The target was the bacterial UPF0102 protein AUK28_04440.

Target sequence: MTQERLSLGRLGERLAREYLQERGYRVVAENFRTRLGEIDLIARHGKTLVFVEVKTRRSHTHGHPFEAVTPRKQAQLSRVALEYMSREGGVDQLARFDVVGITVRPAETRIELVTNAFALATGR

Starting antibody Fv, numbered sequentially along each chain: VH: QVQLQQSGPDVVRPGVSVKISCKGSGYTFKNPYMHWVKQSHAKSLEWIGVINPNDGETKYNQKFKGKAAITVDKSSSTAYLELARLTSEDSAIYYCASSSSPTYLRYWGQGTSVTVSS VL: DIVLTQSPATLSVTPGDSVSLSCRASQTVGDDLHWYQQKSHESPRLLIKYYFVLLSGIPSRFSGSGSGTDFTLSINSVETEDFGMYFCQQGNDQQLTFGAGTKLELK

Modelled complex:
Amino acid sequence: MTQERLSLGRLGERLAREYLQERGYRVVAENFRTRLGEIDLIARHGKTLVFVEVKTRRSHTHGHPFEAVTPRKQAQLSRVALEYMSREGGVDQLARFDVVGITVRPAETRIELVTNAFALATGR
Amino acid sequence: QVQLQQSGPDVVRPGVSVKISCKGSGYTFKNPYMHWVKQSHAKSLEWIGVINPNDGETKYNQKFKGKAAITVDKSSSTAYLELARLTSEDSAIYYCASSSSPTYLRYWGQGTSVTVSS
Amino acid sequence: DIVLTQSPATLSVTPGDSVSLSCRASQTVGDDLHWYQQKSHESPRLLIKYYFVLLSGIPSRFSGSGSGTDFTLSINSVETEDFGMYFCQQGNDQQLTFGAGTKLELK
């Protein structure tokens, strides 16, 4: 058993949490899971509830953009977010999705935040 | 930019208490963890405990339970460490440190020297 | 309590040398092993978090490695400003402990 080693994804989530907290986000949940899927981080930023997708990679080619969250994934994440909101504070509160991209390199780790990366899909 | 300013040095007699302040500027109380650390002779470092300034929740090193009390005043952006029933073993430099993580100490104050003199 | 053993206690070097400082934990600390520098008459300064993640503003000659119980801080081509104390620290279960430190000094 290798308890000593975080997966790259788990390290990325810790780095994202710390990065967001230094920028005024207050993290209220991590790895929120339902039958429909999982949201990596949930936070407050001012009055807005923010659902955060964390993307982590190793790259030898710097500057390549992270791929956008697909429309299918956006719909899935929106359903998970709406379930969270129904349990916490109601579905009418202000909400958005942010994306944190993390590139881990031997001498440097870069973190990029895209606020309001896509809209919460409120159903049909 | 996080900056932590601690109160000046104290020389006190055994048996009394001392209260050290740590005032943050800028973004200090956005970080959910304010830690205190003791540095005694021979440069050894001991973690005393931590407070979350937003809800006042604390956690202590068992060694310092009954010795140390950590509090905050949110209106002044100031954290406090109170040390009770001082002995010569309490003579040390005391640091506050602000962090976004409960596991490491990101931004450090300048330290406050406490000397217990009989 | 998790005990961190740092070696050597003192390391005497000439600027330009490359050095490695060891930190061994009495049990696994996962990734929660961090490194600090303390120069004379100064507060400690966080250099590396999660054993290998270099903090912004820290020179790239510093690096960290290791896993589980054995961790290393490396300085490639020591500069005169690097002399001072180096501490490792673990944060497992939010019960923080420090090593006794390694003094890096001019030979």

All structures and binding changes came from computational predictions for each variant, not from measurements.

When VL D31N and Y50F were modeled together, the complex was severely destabilized, with no reliable binding geometry. In CDR-L2, Y50 had lain against the target's helical L11, R14, L15 and E18 and hydrogen-bonded to E18, while D31 in CDR-L1 had bonded to the backbone of target L6. Phenylalanine lacks the hydroxyl and asparagine the charge, so either loss could have mattered.

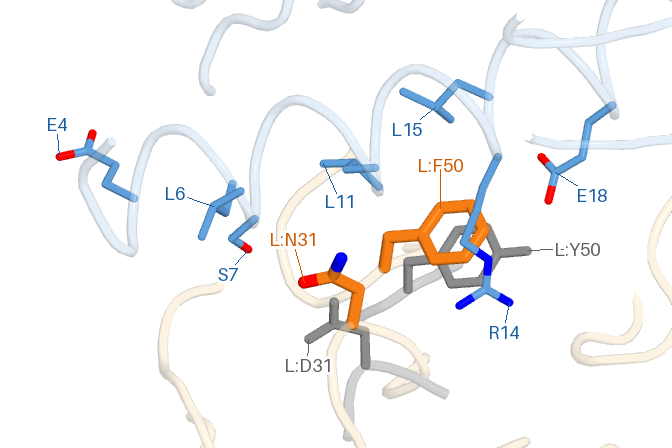
VL Y50F and D31N near target L6, L11, R14, L15 and E18, with old side chains gray, new ones orange and target residues blue. Dashes in these pictures mark polar contacts in a single prediction; a bond that most other predictions lack is treated as absent in the text.

The VL K49I/Y50D variant was predicted to associate far less readily than the parent sequence and could not be placed with confidence. Framework residue K49 had formed a salt bridge with target E18. The pair removed that positive charge and put a carboxylate where the ring had been, plausibly turning attraction to E18 into repulsion.

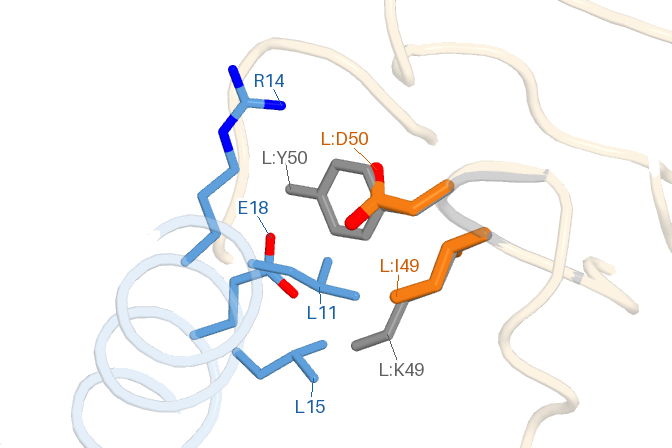
VL Y50D and K49I laid onto the parent's pose, with target L11, R14, L15 and E18.

The binder bearing VL G30A and F52Y was expected to engage the target much less tightly, and its position was uncertain. G30 had only grazed target Q3, whereas F52 had rested against L11 and V104. A hydroxyl may have suited that nonpolar patch poorly, or alanine may have restricted CDR-L1.

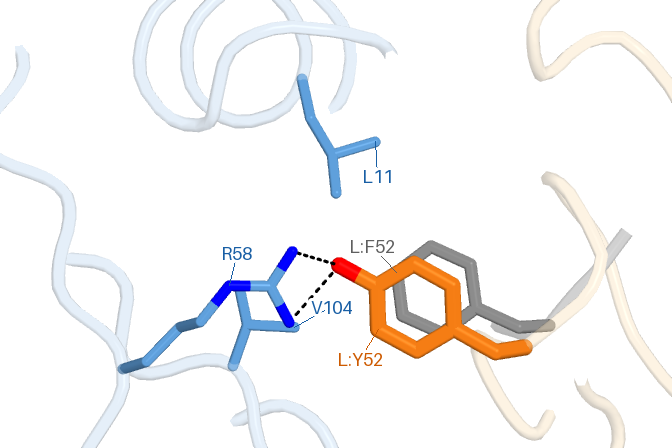
VL F52Y with target L11, R58 and V104.

Modeling VL Y50Q alone greatly destabilized the complex and left no dependable arrangement. Glutamine can donate a hydrogen bond but has no broad ring to cover target L11, R14 and L15. Polarity alone thus appeared insufficient to replace tyrosine here.

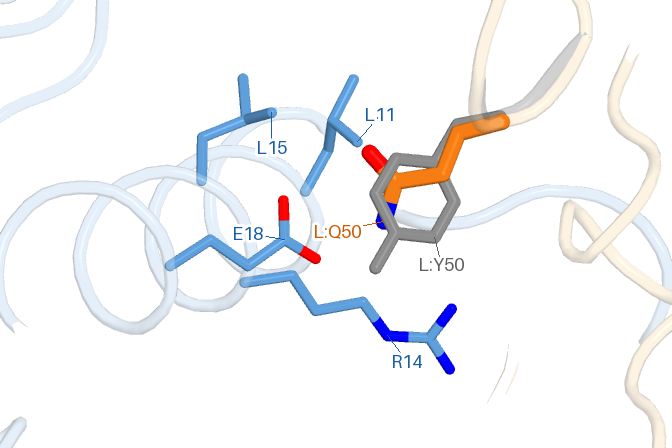
VL Y50Q laid onto the parent's pose, with target L11, R14, L15 and E18.

With VH Y104D and VL D32Y, predicted association fell far below that of the parent sequence, and no clear binding mode emerged. Y104 in CDR-H3 had leaned on and hydrogen-bonded to target E18, and VL D32 had formed a salt bridge with R14. One substitution brought like charges together and the other removed an ion pair, but their effects could not be separated.

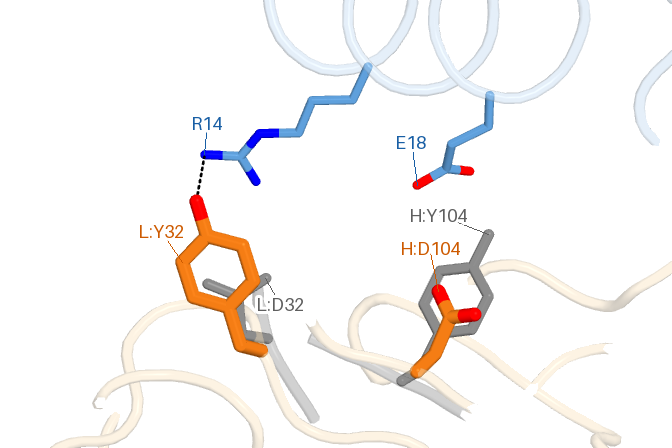
VL D32Y and VH Y104D with target R14 and E18.

The binder carrying VH S100R was predicted to bind far less tightly, without a trustworthy placement. In CDR-H3, S100 had sat against target E18 and E22, its backbone hydrogen-bonded to Q21. Arginine would complement those glutamates in charge, but was probably too large for a position so close to the helix.

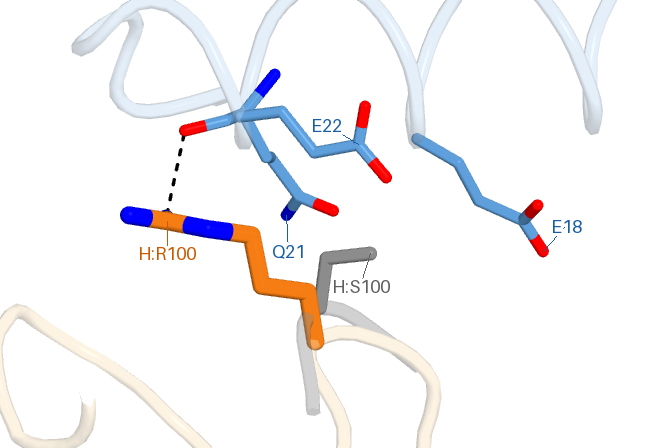
VH S100R with target E18, Q21 and E22.

When VH N31Q and VL Y50L were modeled, the complex was strongly destabilized and its geometry became unreliable. N31 in CDR-H1 had only brushed target Q21 and E22, making the loss of Y50 the likelier cause. Leucine is hydrophobic but offers neither a flat ring nor a donor for target E18.

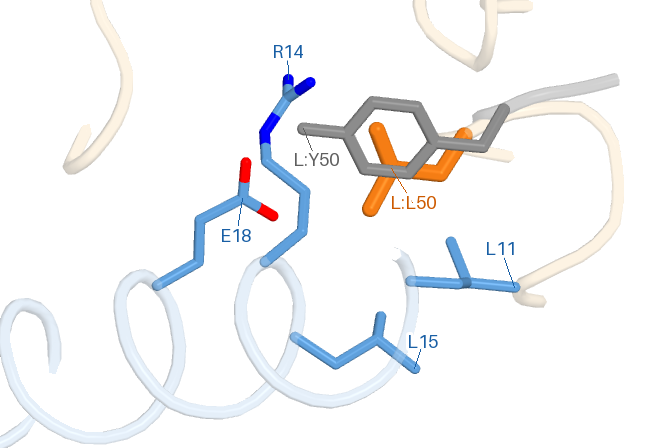
VL Y50L with target L11, R14, L15 and E18.

The VH Y107F/VL F52L variant was predicted to associate about as readily as the parent sequence, which was retained. F107 lost the tyrosine's hydrogen bond to target E22, and L52 only skimmed L11, V104 and P106. VH P32 and S100 also lost contact with Q21 and E18, respectively. New contacts may have compensated: VH K30 reached target E22, and VL D31 formed a salt bridge with R14.

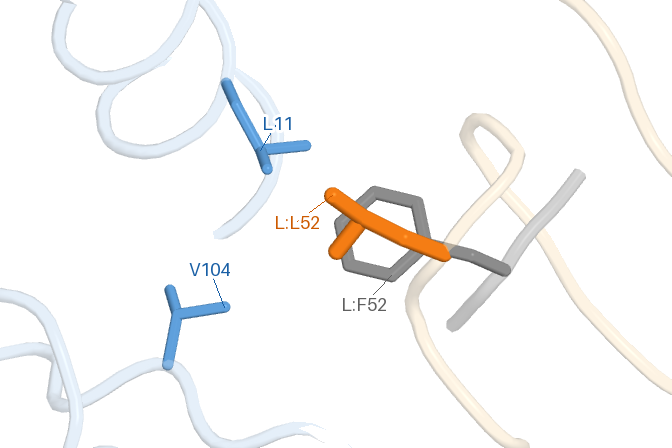
VL F52L with target L11 and V104.

The binder bearing VH P32M and Y104D matched the parent sequence in predicted binding and was not kept. In CDR-H1, P32 had touched target Q21, whereas M32 lay against E22. VH N31 gained hydrogen bonds to the backbone of target Q21 and Y25, while VH S100 lost its bond to Q21. D104 sat near the like-charged E18, as VH K30 did near R26, so gains and penalties may have canceled. Tolerance of Y104D here cast suspicion on VL D32Y in the earlier pair.

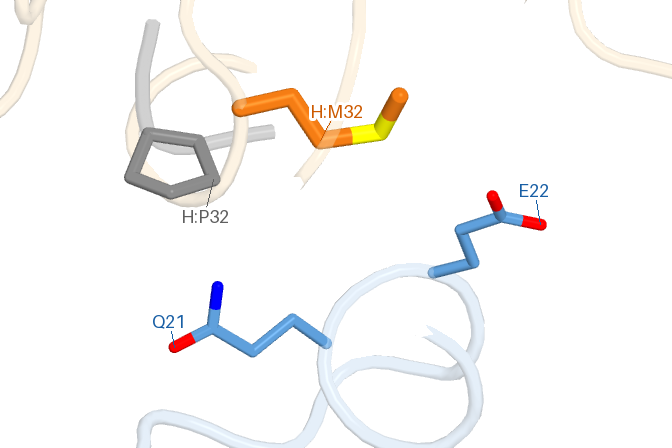
VH P32M with target Q21 and E22.

Modeling VH S101R sharply destabilized the complex, leaving the binder's position unresolved. S101 had rested against target E18. As at position 100, an apparently complementary charge did not help, perhaps because arginine crowded the loop or was repelled by the target's nearby R14 and R17.

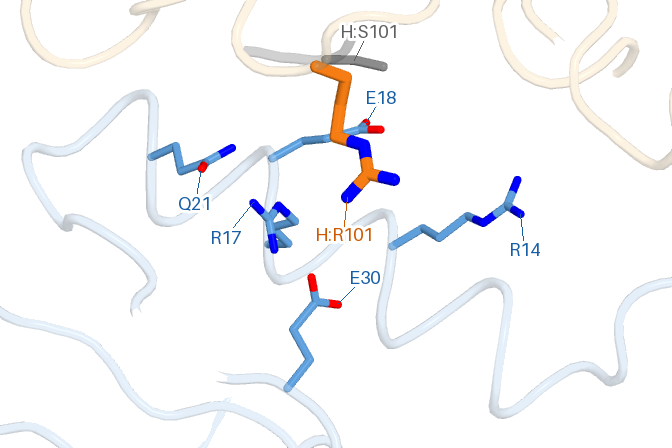
VH S101R laid onto the parent's pose, with target R14, R17, E18, Q21 and E30.

The VH K30T/S100A variant was predicted to associate more readily and became the parent sequence. K30 had lain against target G24, whereas T30 only grazed Q21. A100 kept the contact with E18 and the backbone bond to Q21 but no longer touched E22. No added contact explained the gain. Alanine may have been easier to bury, or removing lysine may have eased repulsion from target R26.

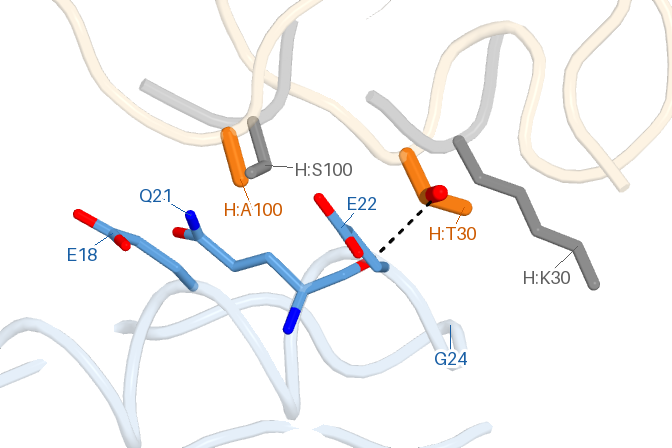
VH S100A and K30T with target E18, Q21, E22 and G24.

The binder bearing VH P32L was predicted to engage the target more tightly, and the substitution was carried forward. Like methionine, leucine shifted the contact from target Q21 to E22. VH N31 again gained hydrogen bonds to the backbone of Q21 and Y25, while VH A100 lost its bond to Q21. This recurrence suggested that replacing the rigid proline let CDR-H1 settle against the end of the helix.

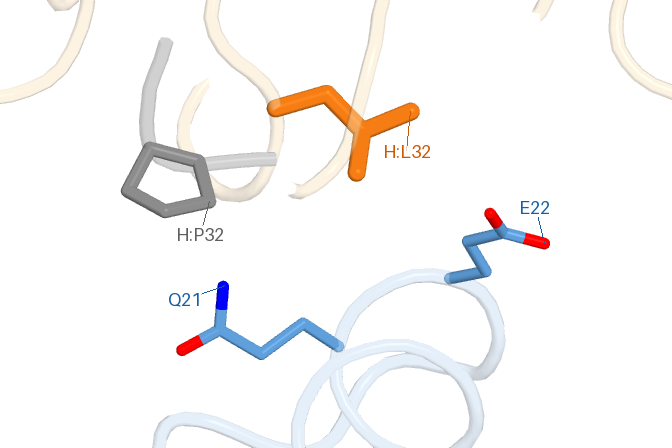
VH P32L with target Q21 and E22.

When VL D31P and V53T were modeled, stability was essentially unaffected, and neither was adopted. P31 preserved the contact with target L6, while position 53 moved from T109 to L15. VL D32 regained its salt bridge with R14 and Y50 reached L6, but VL Y51 lost a hydrogen bond to R5 and F52 left V104. These exchanges apparently balanced.

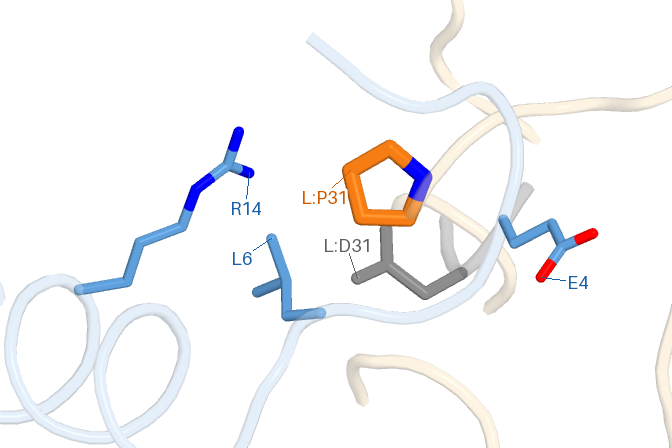
VL D31P with target E4, L6 and R14.

For VH Y104W with VL D31Y, predicted association was poorer than for the parent sequence. W104 still touched and hydrogen-bonded to target E18, Y31 reached L11 as well as L6, and VH A100 gained contact with E22. However, VL Y51 and the backbone of VL G66 lost their hold on target R5. The bulkier residues may have nudged the binder away from the target's N-terminus, though neither was tested alone.

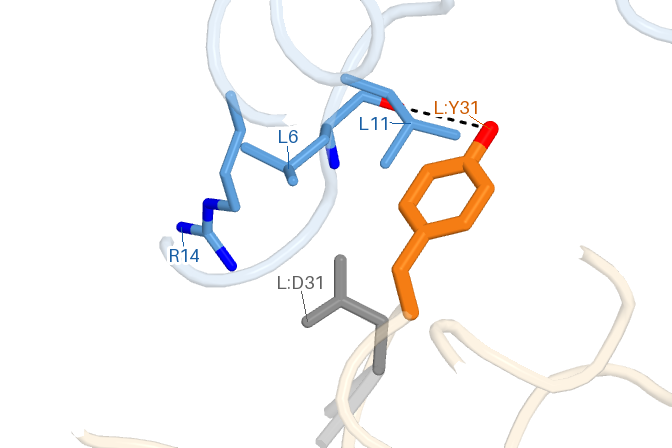
VL D31Y with target L6, L11 and R14.

The binder carrying VH L32Y and VL Y50V was expected to bind much less tightly and had no credible docked arrangement. L32 had contacted target E22, and Y50 had covered R14, L15 and E18. Valine could reproduce neither that reach nor the hydrogen bond to E18, although crowding by Y32 could also have contributed.

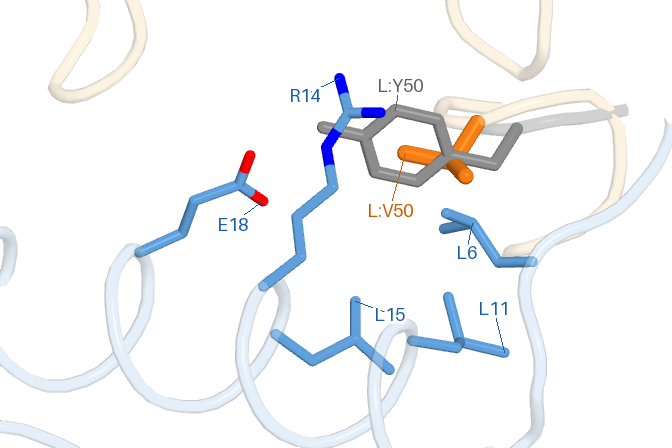
VL Y50V with target L6, L11, R14, L15 and E18.

Modeling VL D31E left the complex about as stable as before, so the parent sequence stayed. The longer side chain kept the contact with target L6 and added a salt bridge to R14. Meanwhile, VL Y51 lost its packing against R5 and VL G66 its backbone bond to that residue, possibly offsetting the new ion pair.

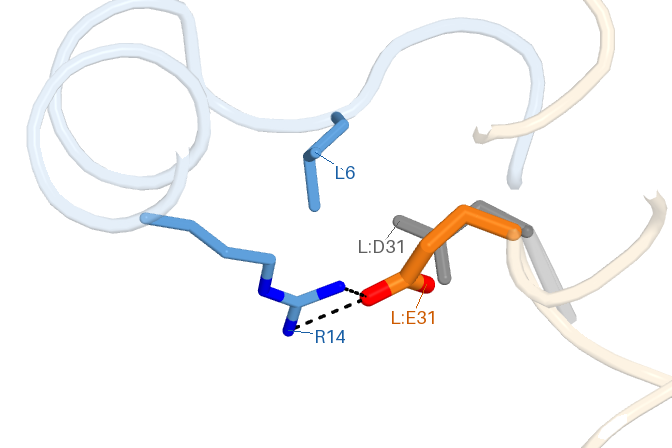
VL D31E with target L6 and R14.

The VH T28S/N54Y variant was predicted to associate more readily than the parent sequence and was kept. S28 gave up a faint contact with target G24. In CDR-H2, N54 had made no lasting contact, but Y54 lay against R26 on a target strand. VH L32 also reached Q21, while VL D31 lost L6 and VL Y51 lost R5. Aromatic rings pair well with arginine, making Y54 the likelier contributor, though it was not isolated.

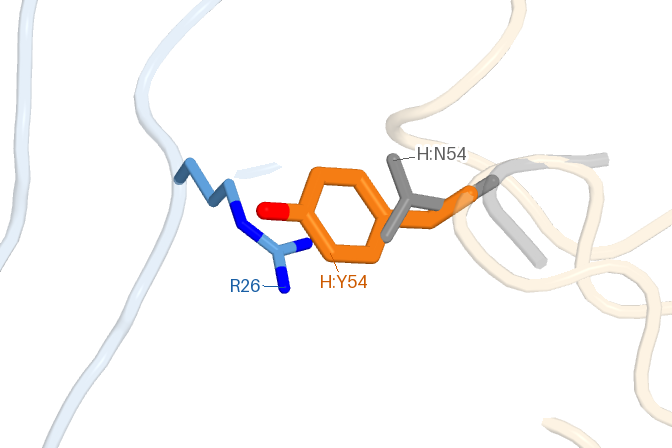
VH N54Y with target R26.

This last variant was the best overall, with a confidently modeled interface and far better predicted binding than the starting Fv. It carried VH T28S, K30T, P32L, N54Y and S100A, with VL unchanged.

Final sequence: VH: QVQLQQSGPDVVRPGVSVKISCKGSGYSFTNLYMHWVKQSHAKSLEWIGVINPYDGETKYNQKFKGKAAITVDKSSSTAYLELARLTSEDSAIYYCASSASPTYLRYWGQGTSVTVSS VL: DIVLTQSPATLSVTPGDSVSLSCRASQTVGDDLHWYQQKSHESPRLLIKYYFVLLSGIPSRFSGSGSGTDFTLSINSVETEDFGMYFCQQGNDQQLTFGAGTKLELK

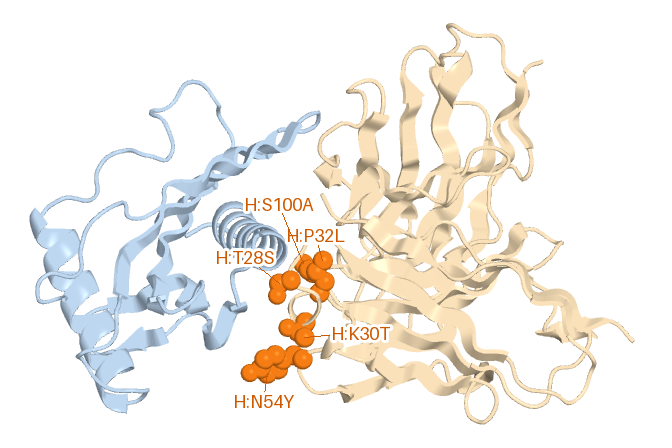
The whole final complex, with the target pale blue, the binder pale orange and side chains that differ from the start as orange spheres.

The predictions favored a binder built around the target's helical face from L11 to E22. Target E18 was met by a positive charge at VL K49 and hydrogen bonds from VL Y50 and VH Y104. Y50 appeared the most demanding, since every variant lacking it fared far worse, although only Y50Q was tested alone. Target R14 was paired with an acidic CDR-L1 residue, finally D31, and the L11/V104/T109 patch with nonpolar VL F52 and V53.

On VH, the predictions favored small residues at 100 and 101, leucine at 32 against target Q21 and E22, N31 bonding to the target backbone, and probably an aromatic ring at 54 against R26. Y107 bonded to E22 but seemed more replaceable. The substitutions to avoid were replacements of VL Y50 and arginine at VH 100 or 101, with weaker evidence, from paired substitutions only, against tyrosine at VL 31, 32 or 52.